# Mutating a minibinder against plant eIF5A

The starting design is an 87-residue minibinder that lays its first two helices, and the loop between them, against eukaryotic translation initiation factor 5A (eIF5A) from land plants. All structures and binding effects described here are computed predictions, with no experimental measurements behind them.

Target sequence: MSDEEHHFEHKAESGASKTYPQQAGTIRKNSYIVIKGRPCKVVEVSTSKTGKHGHAKCHFVGIDIFTGKKLEDIVPSSHNCDVPEVVRTDYQLIDISEDGFVSLLTESGETKDDLRLPTDEPLHTQIKDGFAEGKDLIMTVMSAMGEEQICAVKDIGPK

Starting binder sequence: SLRMMILQIMEYLLRKRAQRTDSEVKSVILYLANLVMRDNGISTDIPKSKHAEIVDRTLAELKARPGLKDPREFYDIMLKIIREVLQ

The predicted pose of the binder on its target:
């Protein structure tokens, strides 16, 4: 069951939730774009001209930054696309629960407890084994459009 | 600073321990023990049996003190255990 009817519509501003309009013709490879409601990193951009008056269209190929799935879209060059704000934040790993949730320490001394270990097997194993060995680990959390995921780990150990 | 980070993790553990298994608490205690040793210039290159003793004694102290909420008191308890075990 979700929250009350109006809750799901009023609270969408935790983390990086914003998108910004940008003309399709100005969006470049390696920047970000929303495709089919998903934040994507642009891996290919091509422009084609159709019709006798040269109505340019941009063909974007993007990779969903959370799922890794390829998505494509074609938009007129003069139209606006949505561009997601993408933020990466580093946190100290301080605990892993047996059910796979991590606890992260912020620079302000507060804890962030709402993320699970990533499902990417090399990364999952690196985090879990490193913590069990007592290593000092920094988690990088990627945030966009109200979604968050641990995307990297760094061992900053003593010495 | 390392001391502040240790105290923050200790505050976290004192607050969450009732919702954690002994195994989960021991993992955090092991991490904390290594940090406390670093903070005091004590080598963490010690026999695994000594690590285990520090962890087990720390867990026992936490269980004996369900009302412990002060991370500075926890820090002092752990440091005392570390020094006693490594004597």
């Amino acid at each position: 069951m979700s929250d009350e009817e109006h809750h799901f519509e009023h609270k969408a501003e935790s983390g990086a939730s914003k998108t910004y309009p940008q003309q399709a013709g100005t969006i470049r490879k390696n920047s970000y774009i929303v495709i089919k409601g998903r934040p994507c990193k642009v891996v290919e951009v091509s422009t084609s001209k159709t019709g006798k008056h040269g109505h340019a269209k941009c063909h974007f190929v993007g990779i969903d930054i959370f799922t890794g799935k390829k998505l494509e879209d074609i938009v007129p060059s003069s139209h606006n696309c949505d561009v997601p704000e993408v933020v990466r934040t580093d946190y100290q790993l301080i605990d892993i629960s047996e059910d796979g949730f991590v606890s992260l320490l912020t620079e302000s001394g507060e804890t962030k407890d709402d993320l699970r270990l990533p499902t990417d097997e090399p990364l999952h194993t690196q985090i879990k084994d490193g913590f069990a060995e007592g290593k000092d680990l920094i988690m990088t959390v990627m945030s966009a459009m109200g979604e968050e995921q641990i995307c990297a780990v760094k061992d900053i150990g003593p010495k | 600073s390392l001391r502040m980070m240790i105290l923050q993790i200790m505050e976290y553990l004192l607050r969450k321990r009732a919702q954690r298994t002994d195994s989960e608490v021991k993992s955090v205690i092991l991490y904390l023990a290594n940090l406390v040793m670093r903070d005091n210039g004590i080598s963490t290159d010690i026999p695994k049996s000594k690590h285990a003793e520090i962890v087990d004694r720390t867990l026992a102290e936490l269980k004996a003190r369900p009302g412990l909420k002060d991370p500075r008191e926890f820090y002092d308890i752990m440091l005392k255990i570390i020094r006693e075990v490594l004597q």

Helix 1 of the binder rests on the target's strands, which present Q92, I94, D95, S103 and L105. The binder's connecting loop meets the target's acidic D95 and E98, and helix 2 runs from there past the target's F131 to D136 and P158. Each step is made on the best design so far, called the current lead, and is compared with it.

## Helices 1 and 3 and their surroundings

Step 1. The binder's Y12, in helix 1, lies against the target's I94, D95, S103 and T111 and hydrogen-bonds to D95 and S103. What does Y12->N do?

Result: Predicted affinity falls, and the starting design remains the lead. The variant cannot be placed reliably on the target. Asparagine can form hydrogen bonds, but it probably lacks the reach and broad surface of tyrosine.

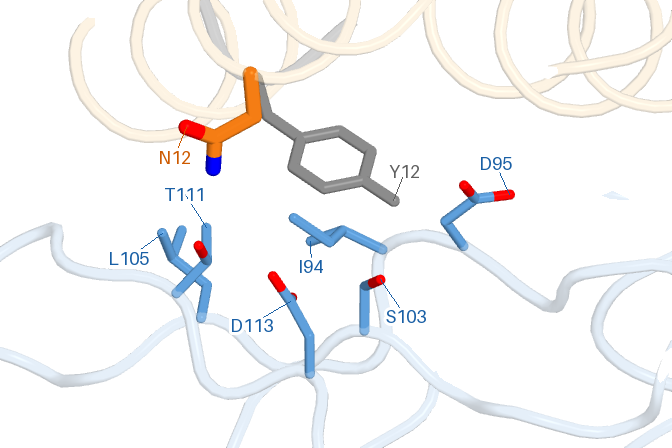
Y12->N is laid onto the earlier pose, with the old side chain gray, the new one orange, and target residues including I94, D95 and S103 blue. Dashes in these pictures mark polar contacts in a single prediction; the text goes by what most predictions agree on, which may be fewer bonds.

Step 2. The binder's S49, in helix 3, makes no lasting contact with the target. How does S49->E fare?

Result: Predicted affinity rises, and E49 becomes part of the current lead. The glutamate has no consistent target partner either, so the contacts do not explain the gain.

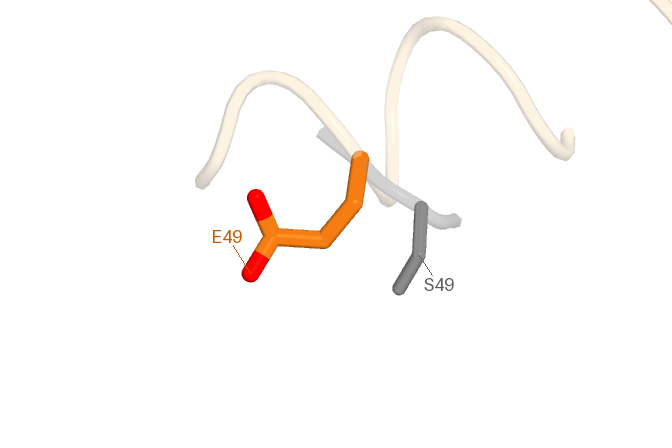
S49->E is shown with no target residue close enough to draw.

Step 3. Binder Y12 hydrogen-bonds to the target's D95 and S103. In neighboring helix 2, S27 grazes the target's F131, and N34 hydrogen-bonds to the backbone of its G134. What follows from Y12->F/S27->V/N34->Y?

Result: There is a large fall in predicted affinity, and none of the mutations is kept. No dependable pose emerges. Losing the tyrosine hydroxyl and the asparagine amide could cost hydrogen bonds on both helices, but the three effects cannot be separated.

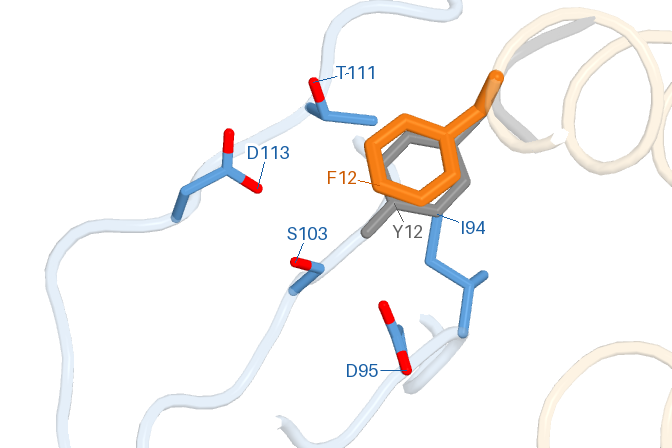
Y12->F is overlaid on the earlier pose beside the target's I94, D95, S103 and T111.

## The contact face of helix 2

Step 4. The binder's L35 only brushes the target's D136. What is the effect of L35->F?

Result: Predicted affinity falls, so the lead keeps leucine. F35 settles against D136, while binder Y31 loses its packing there, meets the target's G134 and hydrogen-bonds to the backbone of its K135 and L137. The two rings may be competing for space.

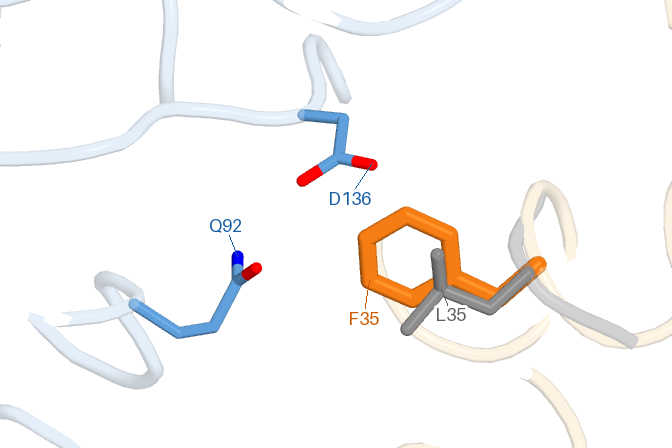
L35->F appears beside the target's Q92 and D136.

Step 5. The binder's V28 rests against the target's acidic D95. What happens with V28->K?

Result: Predicted affinity falls sharply, and the mutation is dropped. The binding geometry becomes uncertain. Although lysine complements aspartate in charge, a long, charged side chain probably fits poorly where compact valine is tucked against the target.

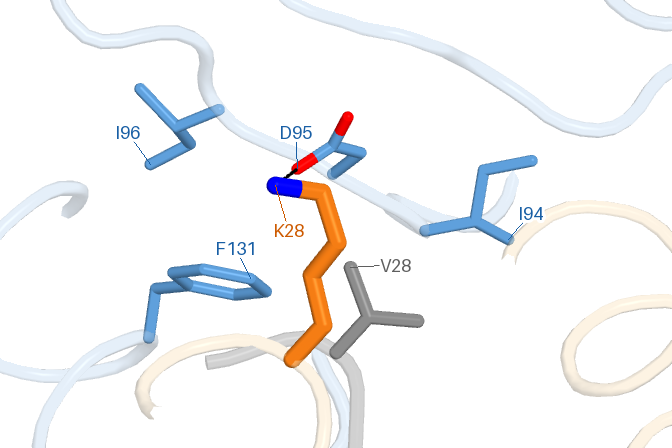
V28->K is shown among the target's I94, D95, I96 and F131.

Step 6. The binder's E24 contacts the target's S97 and E98 and hydrogen-bonds to the E98 backbone, which puts two negative charges close together. How does E24->F compare?

Result: The lead stays as it is, because predicted affinity falls steeply. The model finds no convincing placement. Phenylalanine removes the like charge but cannot make the hydrogen bond, which suggests that glutamate's polar contact outweighs any repulsion.

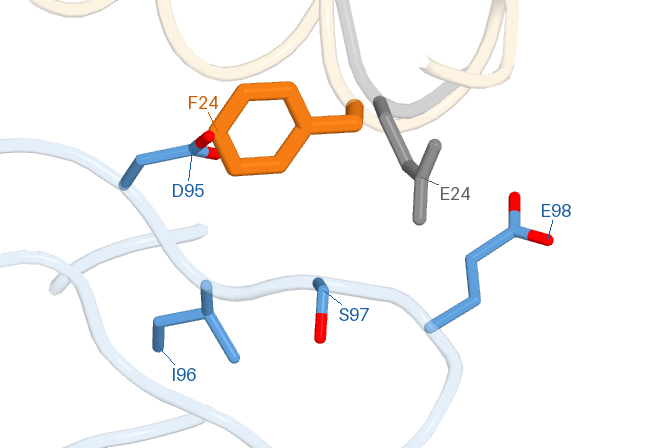
E24->F is laid onto the earlier pose near the target's S97 and E98.

## Around the target's I94 and F131

Step 7. In helix 1, the binder's I9 makes a nonpolar contact with the target's I94. What comes of I9->L?

Result: Predicted affinity falls a long way, and leucine is not adopted. No reliable pose is available to show why. Since the two residues have the same size and similar chemistry, their different branching is the likely cause.

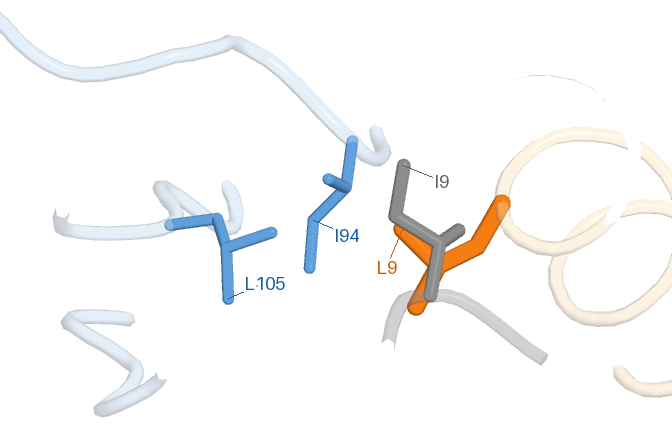
I9->L is shown with the target's I94 and L105.

Step 8. With binder I9 still against the target's I94, what does I9->V do?

Result: Predicted affinity rises sharply, and V9 joins E49 in the current lead. Valine touches the same I94, so no new partner explains the gain. It keeps isoleucine's branch next to the backbone while shedding a carbon, which may ease the fit within this particular set of interface residues.

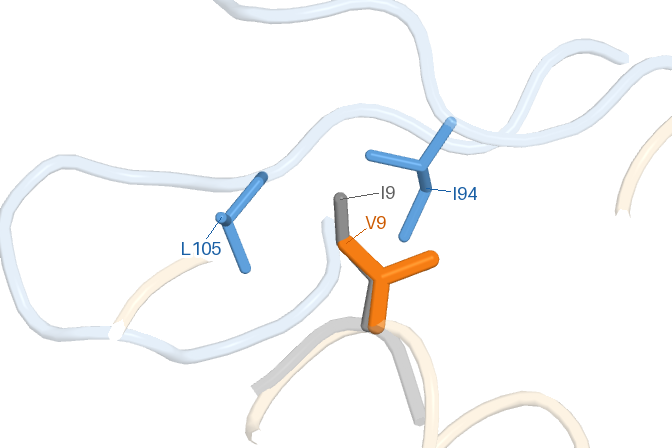
I9->V is shown with the target's I94 and L105.

Step 9. In the current lead, S27 of helix 2 sits against the target's F131. How does the design respond to S27->L?

Result: Its predicted affinity falls, and serine stays. L27 reaches the target's A132 as well as F131, but binder L30 loses contact with the target's E133. The added bulk may hold this stretch of helix away from the surface.

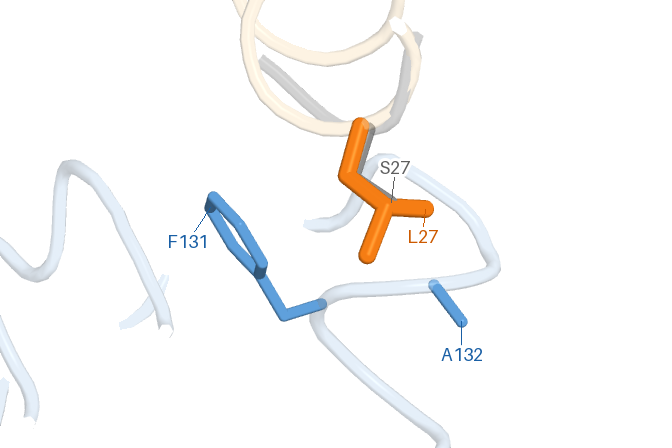
S27->L appears next to the target's F131 and A132.

Step 10. Binder Y12 spans the target's I94, D95, S103 and T111, while binder S27 and V28 meet the target's F131 and D95, respectively. What is the outcome of Y12->Q/S27->M/V28->R?

Result: A large fall in predicted affinity leaves the lead unchanged. The pose is too uncertain to interpret. Single mutations at all three positions have already fared poorly, so any of these could contribute.

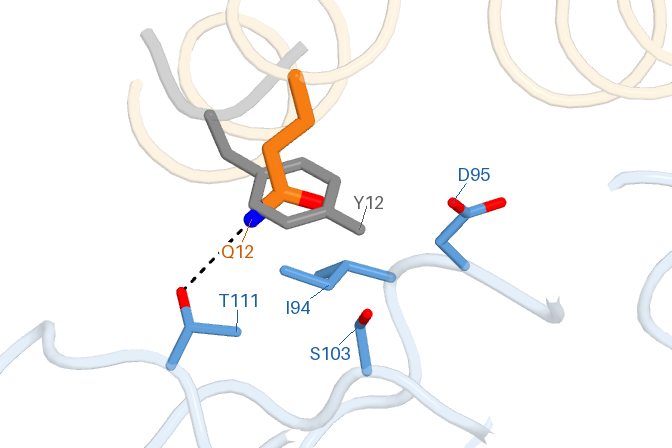
Y12->Q is shown with the target's I94, D95, S103 and T111.

Step 11. Binder Y12 hydrogen-bonds to the target's D95 and S103, and R20, in the binder's loop, forms a salt bridge with D95. Y31 of helix 2 hydrogen-bonds to the target's Q92 and touches its I94, F131 and D136. What does Y12->N/R20->M/Y31->G bring?

Result: Predicted affinity falls heavily, and the set is discarded. The binder has no well-defined placement. Two rings and a positive charge disappear together, and glycine may also loosen the helix, so no single mutation can be blamed for the full loss.

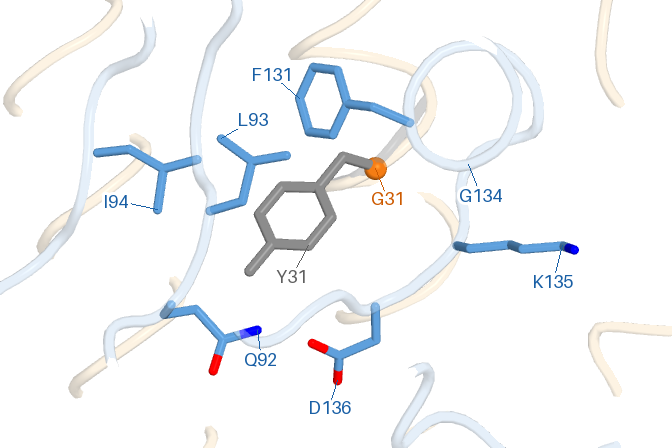
Y31->G is overlaid on the earlier pose among target residues including Q92, I94, F131 and D136.

Step 12. Binder Y31 still contacts the target's Q92, I94, F131 and D136. What about Y31->K alone?

Result: Predicted affinity again falls steeply, and lysine is rejected. K31 keeps contact with I94, hydrogen-bonds to the backbone of the target's L93 and forms a salt bridge with D136, but the Q92 and F131 contacts are gone. Placing a charge beside nonpolar I94 may cost more than the new bonds repay.

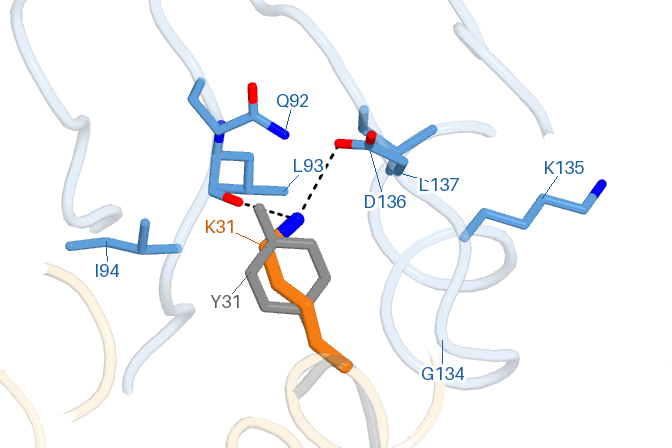
Y31->K is shown with target residues including Q92, L93, I94 and D136.

## The target's loops

Step 13. On helix 2, the binder's R38 leans on the target's D136 and P158 and forms a salt bridge with D136. How does R38->Y fare?

Result: Predicted affinity falls, and arginine is retained. Tyrosine keeps only the P158 contact. A neutral ring apparently cannot make up for the lost charge pairing.

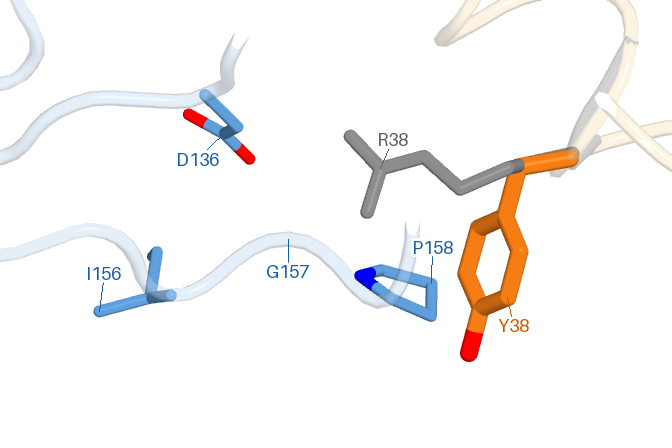
R38->Y appears near the target's D136, I156, G157 and P158.

Step 14. The binder's N34, also on helix 2, hydrogen-bonds to the backbone of the target's G134. What happens with N34->A?

Result: The fall in predicted affinity is large, so N34 stays. Alanine only skims G134 and has no polar side chain to bond with it. That hydrogen bond seems to be an important anchor for the helix.

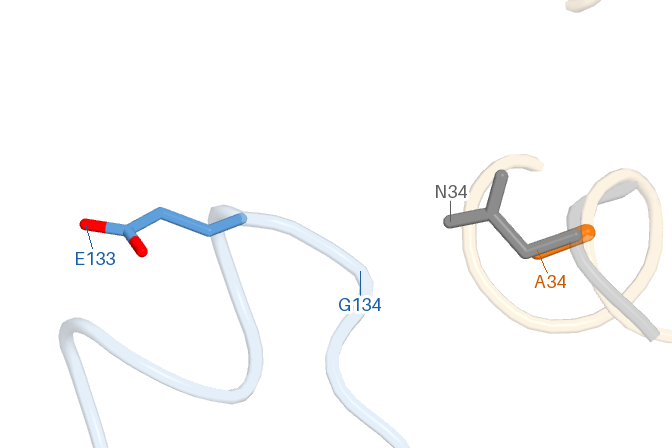
N34->A is shown beside the target's E133 and G134.

Step 15. In the binder's loop, T21 touches the target's E98 and hydrogen-bonds to it. What does T21->R do?

Result: Predicted affinity falls, and the lead is unchanged. R21 lies against E98 and forms a salt bridge with it, and binder S23 gains a hydrogen bond to E98 too. These contacts look favorable and do not explain the loss, though restraining a long, flexible side chain may carry a cost.

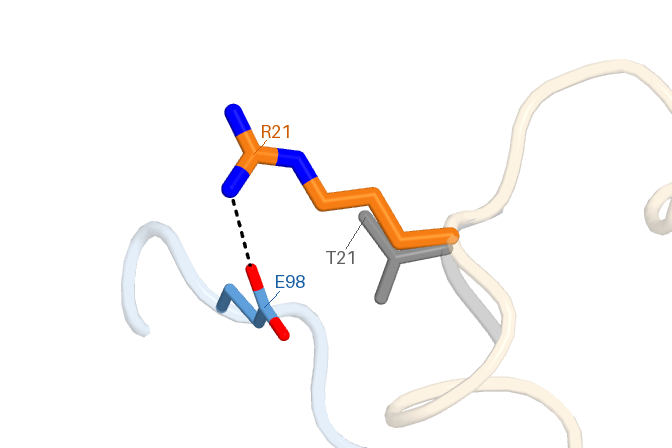
T21->R is shown with the target's E98.

## Across the two helices and their connecting loop

Step 16. Binder T21 hydrogen-bonds to the target's E98, binder Y31 contacts the target's Q92, I94, F131 and D136, and binder L35 lightly touches D136. What follows from T21->S/Y31->L/L35->F?

Result: Predicted affinity rises, and all three mutations enter the current lead. S21 keeps the hydrogen bond to E98, L31 rests on I94, and F35 lies against D136. Because L35->F alone is unfavorable in step 4, the smaller residue at 31 may be making room for the ring. That remains an inference, and the gain belongs to the combination.

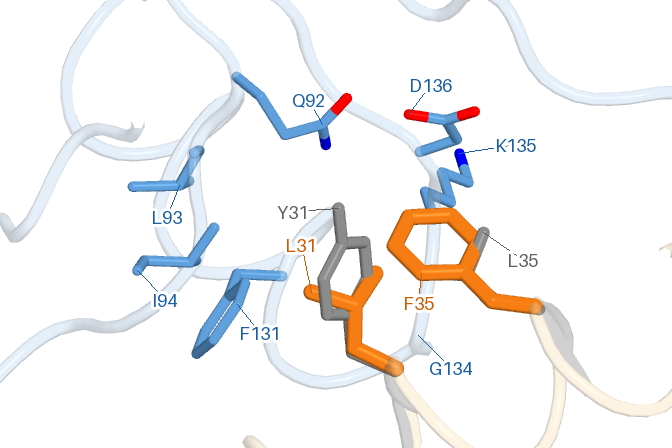
Y31->L/L35->F is shown among target residues including Q92, I94, F131 and D136.

Step 17. The binder's V9 contacts the target's I94. What is the effect of V9->I, which restores the starting residue?

Result: Predicted affinity holds about level, and the lead keeps valine. I9 also touches I94, and binder F35 picks up a contact with the target's Q92. Valine's advantage in step 8 therefore seems to depend on the rest of the interface.

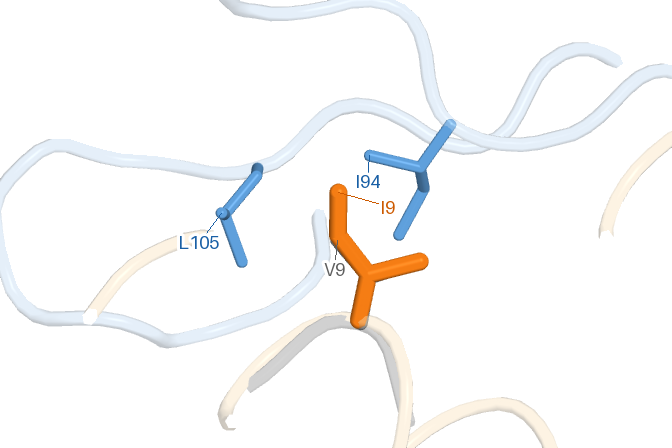
V9->I is shown with the target's I94 and L105.

## The whole interface

The best design overall is the lead from step 16, which carries I9->V/T21->S/Y31->L/L35->F/S49->E. Its predicted affinity is far above that of the starting design, and its interface is modelled with confidence.

Final binder sequence: SLRMMILQVMEYLLRKRAQRSDSEVKSVILLLANFVMRDNGISTDIPKEKHAEIVDRTLAELKARPGLKDPREFYDIMLKIIREVLQ

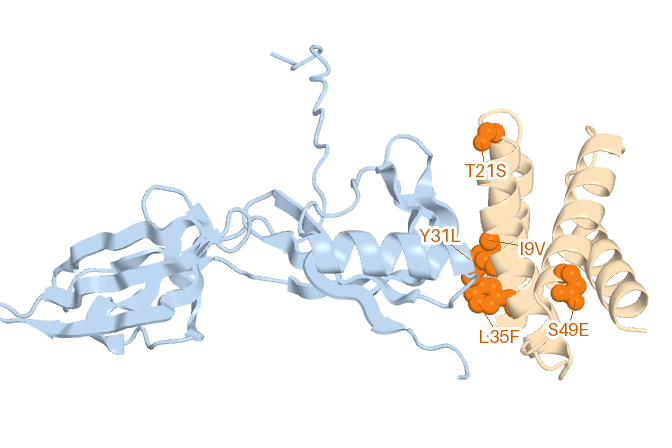
The final complex is shown with the target pale blue, the binder pale orange, and the side chains that differ from the start as orange spheres.

At the center of the site, the predictions favor closely fitted nonpolar side chains. Binder position 9 suits valine against the target's I94, with isoleucine about as good in the final setting, and position 28 suits valine against the target's D95. Tyrosine is preferred at binder position 12, where it supplies both a broad ring and hydrogen bonds to the target's D95 and S103. Leucine at 31 and phenylalanine at 35 are favored as a set with serine at 21.

Around that center, the predictions favor specific polar partners on the binder: a short hydroxyl side chain at 21 and glutamate at 24 for the target's E98, asparagine at 34 for its G134 backbone, and arginine at 38 for its D136. Small serine suits position 27, beside the target's F131. Binder R20 keeps its salt bridge to the target's D95, though it is never tested alone, and binder E49 helps for reasons the contacts do not reveal.

The predictions argue against leucine at binder position 9, extra bulk at 27, phenylalanine at 35 while 31 is still tyrosine, and removing the polar bonds at 24, 34 or 38. They also discourage adding positive charge simply because the site is acidic: lysine at 28 or 31 and arginine at 21 each lower predicted affinity, even where a new salt bridge forms.